# Side-chain recognition between a minibinder and a CBS domain-containing protein

The target is a CBS domain-containing protein.

Target sequence: MATETTVRIEDIMSTPLETISADETVKAAATQMQAQNINGIFVPGAEAGIITTTDIVDAVASGKDLSSATVGDVMTSPVERVTTSLELGEAAAMMTTYDIKHLPVIDEHQDYVGMVSSTDITQALS

Starting minibinder: RARRREAAAQLIAAAFEELFPDVRVQPIPTDDLGGFDVEMERLNGGTEEEKESYLRFFRLLLKDQLEHVDRQ

Co-folded model of the target and the binder:
């Protein structure tokens, strides 16, 4: 019975894809992360990004003014993206190689349909 | 080490209260392992589920910052 290493990221990814505008405040992003119990939010745009809890912590540590900071000021950009057919092991390898924790997922029509996180990978392997 | 972790915890607590002005949070050092208890209150009420959600988020930010500090 073949059971392992055939898991595709579409089978484990977070859906629907949560988004926030680059023009929103860091406070708005933090509120959304808190309310939805998530660590990263996709930021659509010409140069797509992801704002993460690590980005917020880094902004705090570097002394940024959270009262005026926007998502675009602190987010991680550009981002790698992957297709729905990528295998779990390939995603894990990308995350390790590029030192990234979130991968937005696109379908065959180039539409963003979800996101896979290092947490999703870890839970799937346990 | 302990001093850097305490400073990081206070930094995250201050940032958290700036991000969520209706929440008060206090990290309290527990033992020689550098752990923290967290006291948290909502100033304008809310459910216990909402309070637990804020607590989970605070612990996430704190963990992330402490790991960063430990690697320096």
């Amino acid at each position: 019975m073949a059971t392992e290493t055939t898991v595709r990221i579409e089978d484990i990814m977070s859906t629907p894809l949560e988004t926030i505008s680059a023009d929103e405040t860091v406070k708005a992003a933090a509120t959304q992360m808190q309310a939805q119990n998530i660590n990263g939010i996709f930021v659509p745009g010409a140069e797509a990004g992801i704002i993460t809890t690590t980005d917020i912590v880094d902004a705090v540590a570097s002394g940024k003014d959270l009262s005026s900071a926007t998502v675009g000021d602190v987010m991680t950009s550009p981002v790698e993206r992957v297709t729905t057919s990528l295998e779990l092991g390939e995603a894990a390898a990308m995350m390790t190689t590029y030192d990234i924790k979130h991968l937005p997922v696109i379908d065959e029509h180039q539409d963003y349909v979800g996101m896979v996180s290092s947490t999703d990978i870890t839970q799937a392997l346990s | 080490r302990a001093r850097r972790r305490e400073a990081a915890a206070q930094l995250i607590a201050a940032a958290f209260e700036e991000l969520f002005p209706d929440v008060r949070v206090q990290p309290i050092p527990t033992d020689d392992l550098g752990g923290f208890d967290v006291e948290m209150e909502r100033l304008n009420g809310g459910t216990e589920e909402e309070k637990e959600s804020y607590l989970r988020f605070f612990r996430l930010l704190l963990k992330d910052q402490l790991e960063h500090v430990d690697r320096q």

All structures and binding effects described here are computed rather than measured, and they may be mistaken.

## The binder's first helix and adjoining loop

The first round, p.Phe20His, changes a binder loop residue that rests against target Ala30, Thr31 and Gln34. Under this replacement, predicted affinity goes down, and the starting design remains the running best. The variant has no reliably modelled placement, but its smaller, more polar ring probably covers this stretch of target helix less well.

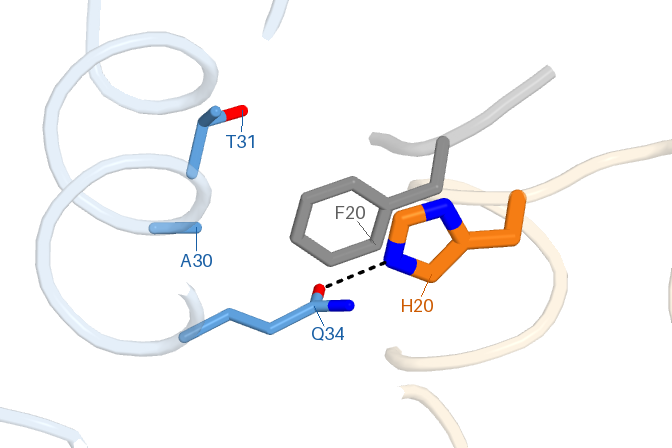
Binder p.Phe20His beside target Ala30, Thr31 and Gln34, with the old side chain gray, the new one orange and target residues blue. The close-ups each come from a single predicted structure, whose polar contacts are dashed; the text goes by what most predictions agree on, which may be fewer bonds.

In the first helix, p.Ile12Leu alters a side chain that contacts target Val57. The variant's predicted grip tightens, and it becomes the running best. Leu12 only grazes Val57. Elsewhere, binder Gln65 gains a hydrogen bond to target Thr54, binder Leu60 trades target Asn39 for Asn37, and binder Phe57 leaves target Thr53. The benefit may come from removing a β-branched residue, which suits a helix less well, and letting the interface resettle.

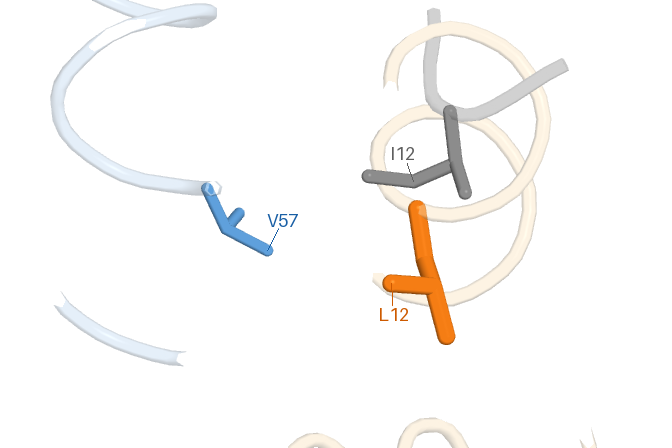
Binder p.Ile12Leu beside target Val57.

Next door, p.Leu11Tyr replaces a leucine lying against target Val57 and Ala61. Here, modelled binding gets much worse, and no dependable complex emerges. This small nonpolar patch probably cannot accommodate a long, rigid ring with a polar tip.

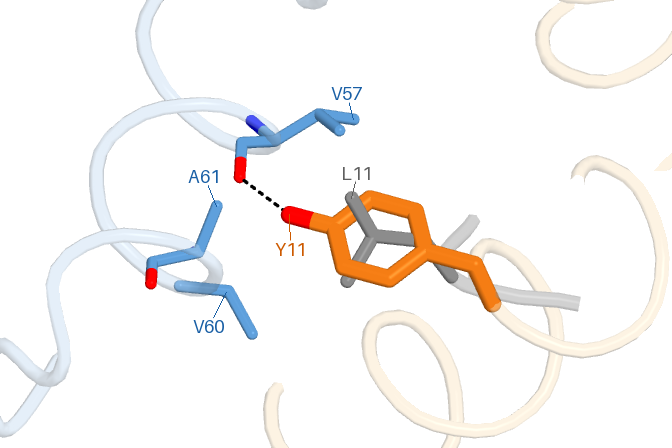
Binder p.Leu11Tyr with target Val57, Val60 and Ala61.

## Polar groups on the binder's second helix

Binder Tyr54 leans on target Gln34, and p.Tyr54His gives it a smaller ring. The variant is predicted to be affinity-preserving and is not carried forward. His54 still meets Gln34, while binder His68 gains contact with target Thr54. Either ring seems adequate against the glutamine.

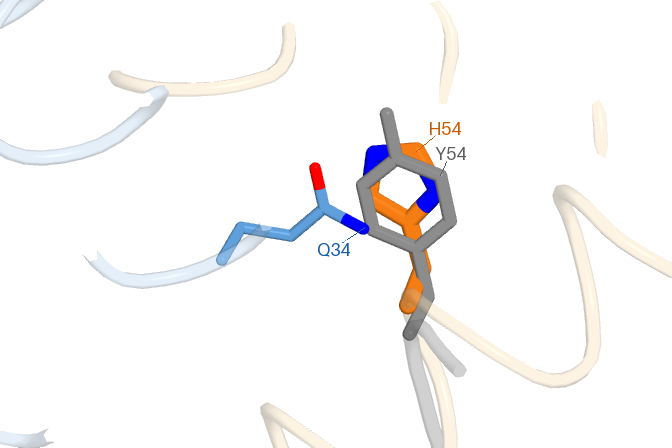
Binder p.Tyr54His beside target Gln34.

The binder is next altered by p.Asp64Asn, at an aspartate that hydrogen-bonds to target Asn39 and forms a salt bridge with target Lys101. Its computed grip is thereby greatly loosened, and its position on the target becomes uncertain. Asparagine has nearly the same shape, so the loss points to the carboxylate, with its negative charge and its strength as a hydrogen-bond acceptor.

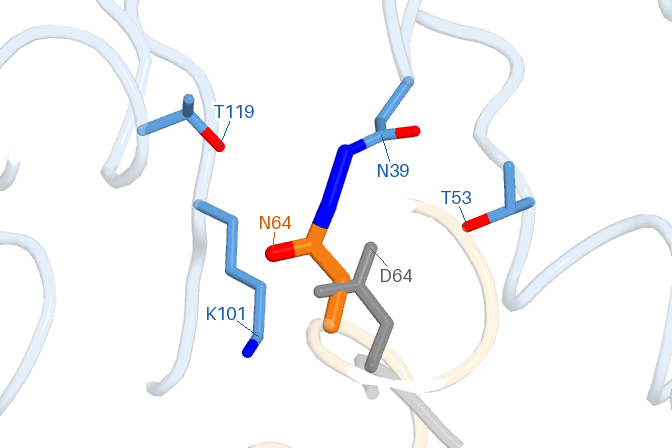
Binder p.Asp64Asn with target Asn39, Thr53, Lys101 and Thr119.

## Side chains facing target Lys27, Ala30 and Thr53

In the running best, binder Phe20 touches target Ala30 and Gln34, and p.Phe20Ile makes it aliphatic. With isoleucine introduced, predicted affinity falls steeply. No trustworthy bound arrangement remains, which suggests that hydrophobicity alone cannot stand in for the flat ring.

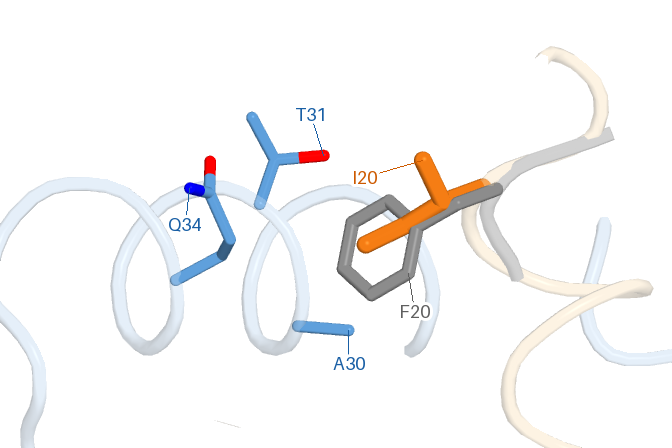
Binder p.Phe20Ile, overlaid on the earlier design's placement, with target Ala30, Thr31 and Gln34.

At the end of the first helix, p.Leu19Ser changes a leucine nestled among target Ala30, Ile56 and Leu66. Under this replacement, computed affinity goes far down. The new contacts cannot be assigned, but a short, polar serine would presumably leave this hydrophobic site unfilled.

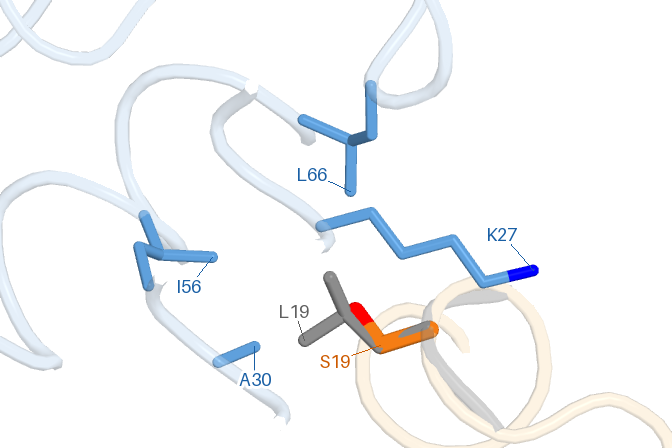
Binder p.Leu19Ser, superimposed on the earlier complex, with target Lys27, Ala30, Ile56 and Leu66.

The next round, p.Phe20Leu, returns to the ring over target Ala30 and Gln34. The variant's modelled grip loosens sharply, with no clear docking geometry. Leucine fares like isoleucine, so β-branching is unlikely to be the cause. Together with the histidine result, this suggests a preference for a side chain that is both flat and nonpolar.

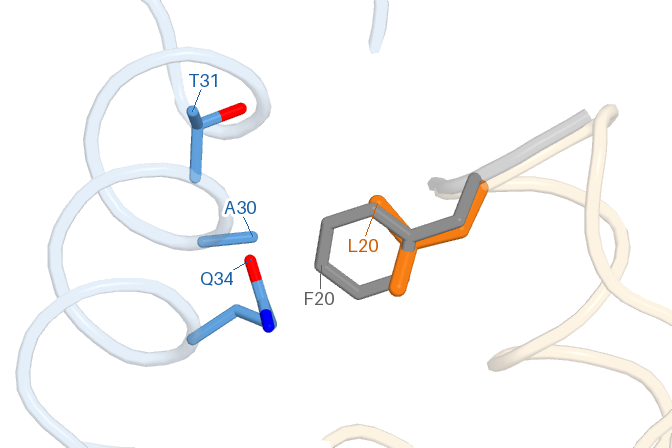
Binder p.Phe20Leu, overlaid on the earlier design's placement, with target Ala30, Thr31 and Gln34.

On the second helix, binder Leu61 sits against target Thr53. When it comes to p.Leu61Tyr, predicted binding gets much worse. The variant cannot be placed with assurance, perhaps because tyrosine is too bulky for the space between binder and target helices.

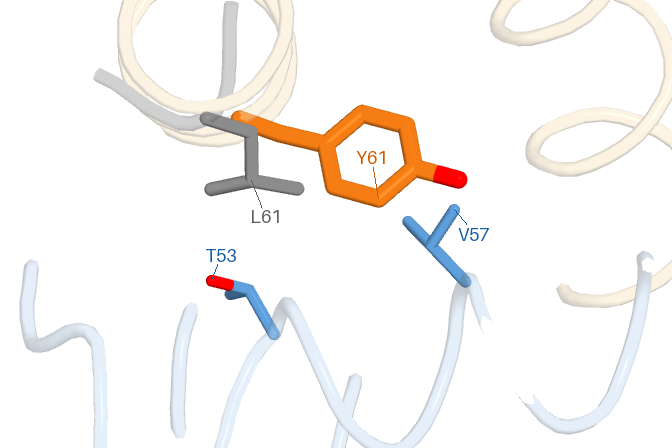
Binder p.Leu61Tyr with target Thr53 and Val57.

The replacement p.Leu61His puts a smaller ring at the same contact with target Thr53. This variant is computed to be strongly affinity-lowering, again without a settled complex. Bulk alone therefore seems an incomplete explanation, and the site may reject rigid, partly polar rings in general.

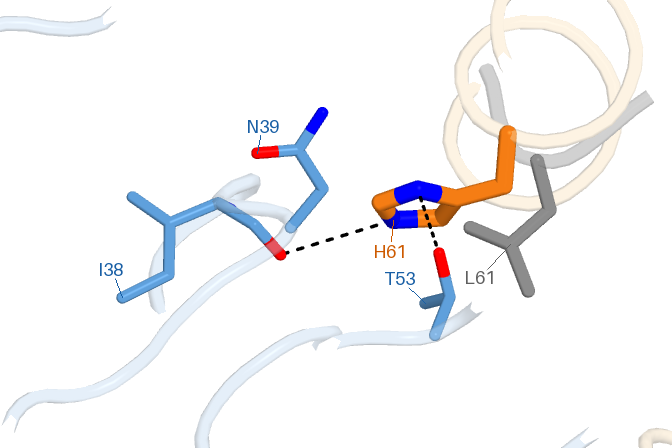
Binder p.Leu61His with target Ile38, Asn39 and Thr53.

The binder's loop is then altered by p.Pro21Asp, where proline just brushes target Lys27. The predicted grip is thereby loosened. Asp21 does form a salt bridge with Lys27, but the hydrogen bonds from binder Asp64 to target Asn39 and from binder Gln65 to target Thr54 disappear. A peripheral ion pair may be too weak to repay those losses and the loss of proline's rigidity.

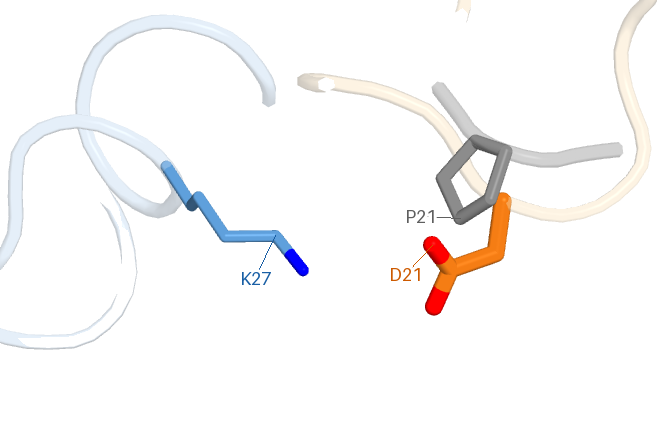
Binder p.Pro21Asp beside target Lys27.

The replacement p.Leu19Trp enlarges the side chain held by target Ala30, Ile56 and Leu66. With tryptophan introduced, expected affinity falls heavily, and no credible binding mode appears. Read alongside serine, this implies a site that needs nonpolar filling but has limited room. The running best still carries only p.Ile12Leu.

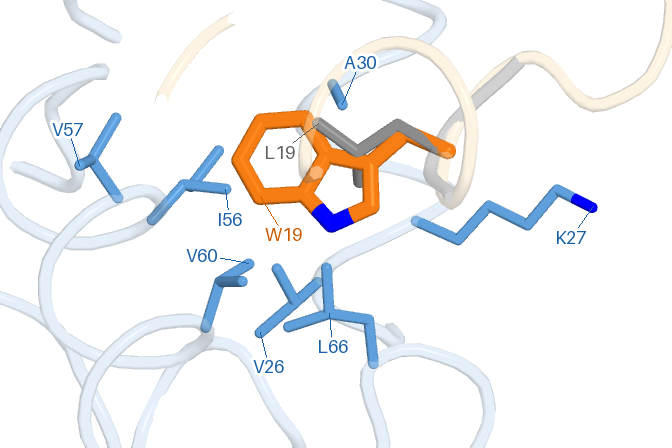
Binder p.Leu19Trp, superimposed on the earlier complex, amid target residues including Lys27, Ala30, Ile56 and Leu66.

## Around the target's Asn37–Asn39 loop

Binder Leu60, in the second helix, touches target Asn37 and Ile38. Under p.Leu60Gln, predicted affinity goes up, making p.Ile12Leu/p.Leu60Gln the running best. Gln60 lies against target Asn39 and Thr53, and the whole binder shifts. Its Ser53 gains a hydrogen bond to the backbone of target Gln34, its Leu11 moves from target Val57 and Ala61 to Val60, and its Leu19 exchanges target Ile56 for Lys27. An amide probably suits these polar surroundings better than leucine, although the shift may supply part of the gain.

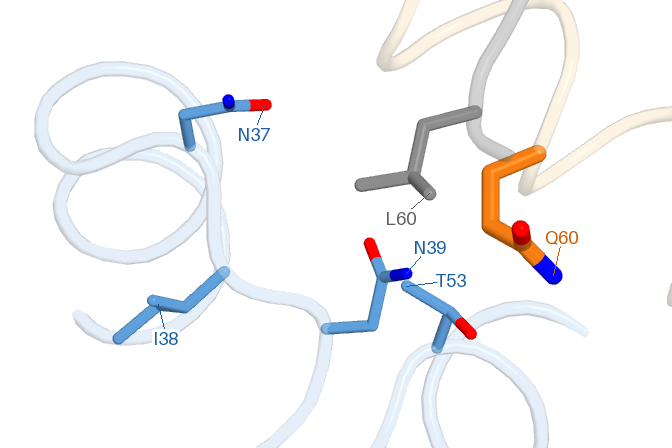
Binder p.Leu60Gln with target Asn37, Ile38, Asn39 and Thr53.

One helical turn away, p.Arg56Phe replaces an arginine that both touches and hydrogen-bonds to target Asn37. The variant's computed grip loosens greatly. Phe56 still reaches Asn37 but cannot make the hydrogen bond, and binder Gln60 loses target Asn39 and Thr53. This target loop again appears to prefer polar partners.

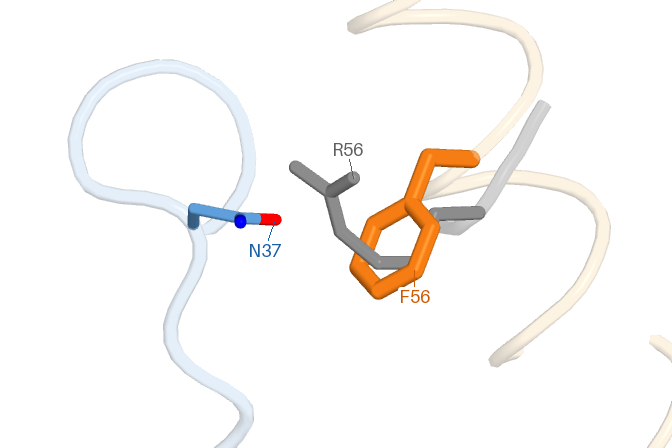
Binder p.Arg56Phe beside target Asn37.

In the shifted interface, binder Leu61 contacts target Thr53, Ile56 and Val57, and p.Leu61Tyr is tried in this setting. Predicted binding again gets much worse, leaving the variant's placement unresolved. The shift has apparently made the site no more hospitable to a ring.

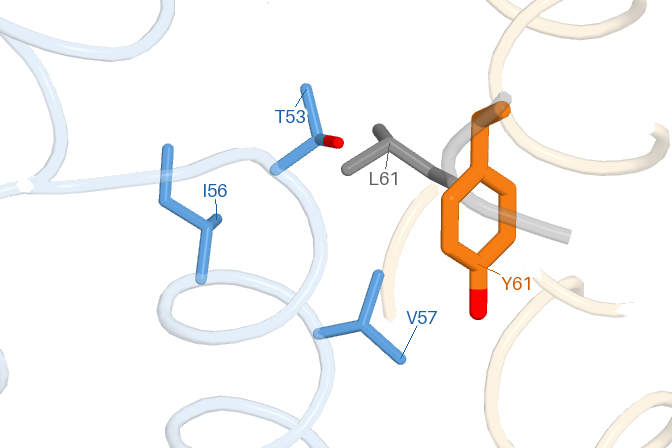
Binder p.Leu61Tyr with target Thr53, Ile56 and Val57.

## The binder's strand and the helices near target Val57

In the binder's first strand, p.Pro27Val changes a residue with no persistent target contact. The variant is modelled as affinity-preserving and is not kept. Val27 makes no lasting contact either, which probably explains the indifference.

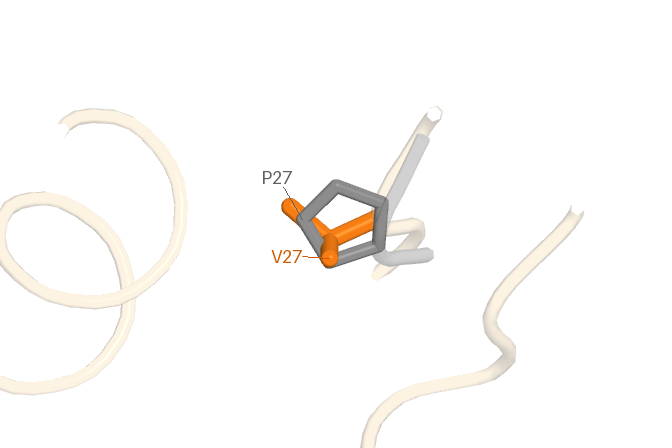
Binder p.Pro27Val, with no target residue near enough to draw.

The second helix is altered by p.Gln65Met, at a glutamine that now rests on target Val57. The binder's predicted grip is thereby tightened, and the replacement joins the running best. Met65 spans target Val57, Val60 and Ala61, and binder His68 also gains contact with Ala61. A flexible, nonpolar side chain plausibly covers this hydrophobic helix face better than an amide does.

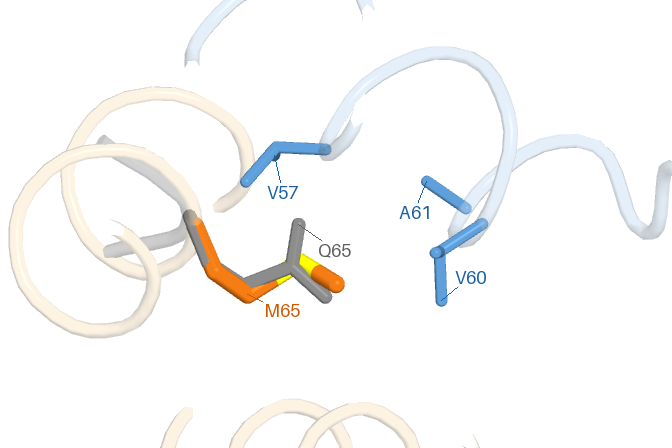
Binder p.Gln65Met with target Val57, Val60 and Ala61.

Back in the first helix, p.Leu12Ala shortens a leucine that by now has no stable contact with the target. With alanine introduced, computed affinity holds steady, and the running best is unchanged. Ala12 likewise stays clear of the target. Binder Phe20 gains target Ala30, while binder Leu61 loses target Ile56 and Val57 and binder Met65 loses target Ala61. The result fits the idea that a helix-friendly residue matters more here than size.

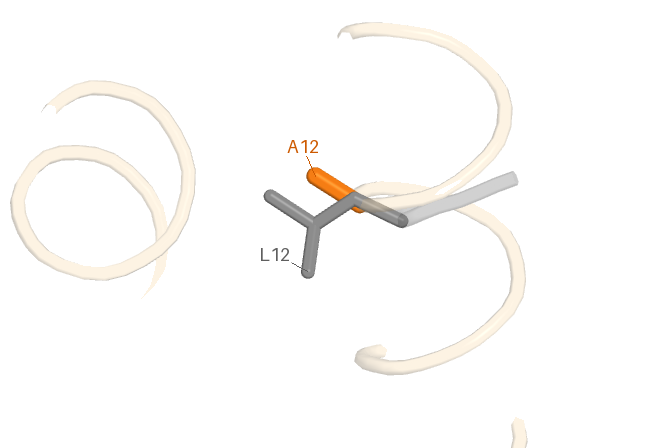
Binder p.Leu12Ala, with no target residue near enough to draw.

## The interface as a whole

The best design overall is p.Ile12Leu/p.Leu60Gln/p.Gln65Met, which is predicted to bind far better than the start, in a confidently modelled complex.

Final sequence: RARRREAAAQLLAAAFEELFPDVRVQPIPTDDLGGFDVEMERLNGGTEEEKESYLRFFRQLLKDMLEHVDRQ

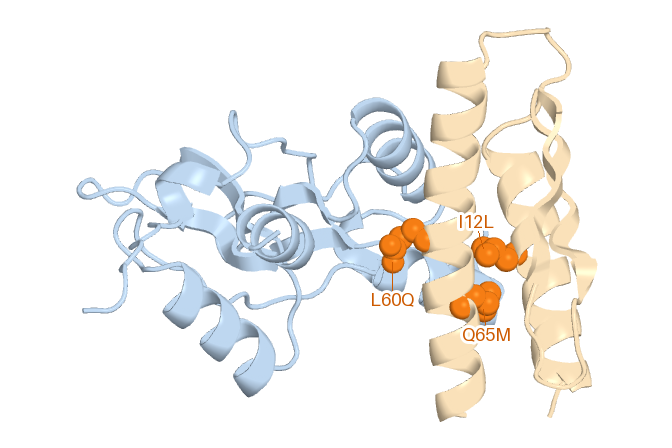
The final complex, with the target pale blue, the binder pale orange and the side chains that differ from the start as orange spheres.

Against the target's helices, the predictions favor nonpolar side chains of closely matched size and shape. These are leucine at binder position 11 beside target Val60, at 19 against target Ala30 and Leu66, and at 61 against target Thr53, Ile56 and Val57, with methionine at 65 across target Val57, Val60 and Ala61. Binder position 20 prefers phenylalanine over target Thr31 and Gln34. Binder Ser53, Phe57 and His68 also line the interface, though no replacement tests them.

Near the target's Asn37–Asn39 loop and Thr53, the predictions favor polar binder residues: Arg56, Gln60 and a charged Asp64, which in the final complex hydrogen-bonds to target Thr53 and the backbone of Thr54. The binder has more latitude at position 12 (leucine or alanine), 27 (proline or valine) and 54 (tyrosine or histidine).

The predictions disfavor bulky or polar rings in place of the binder's interface leucines, serine at 19, histidine or aliphatic residues at 20, hydrophobic residues at 56 and 60, and a neutral amide at 64. They also caution against adding a peripheral salt bridge at the expense of hydrogen bonds elsewhere.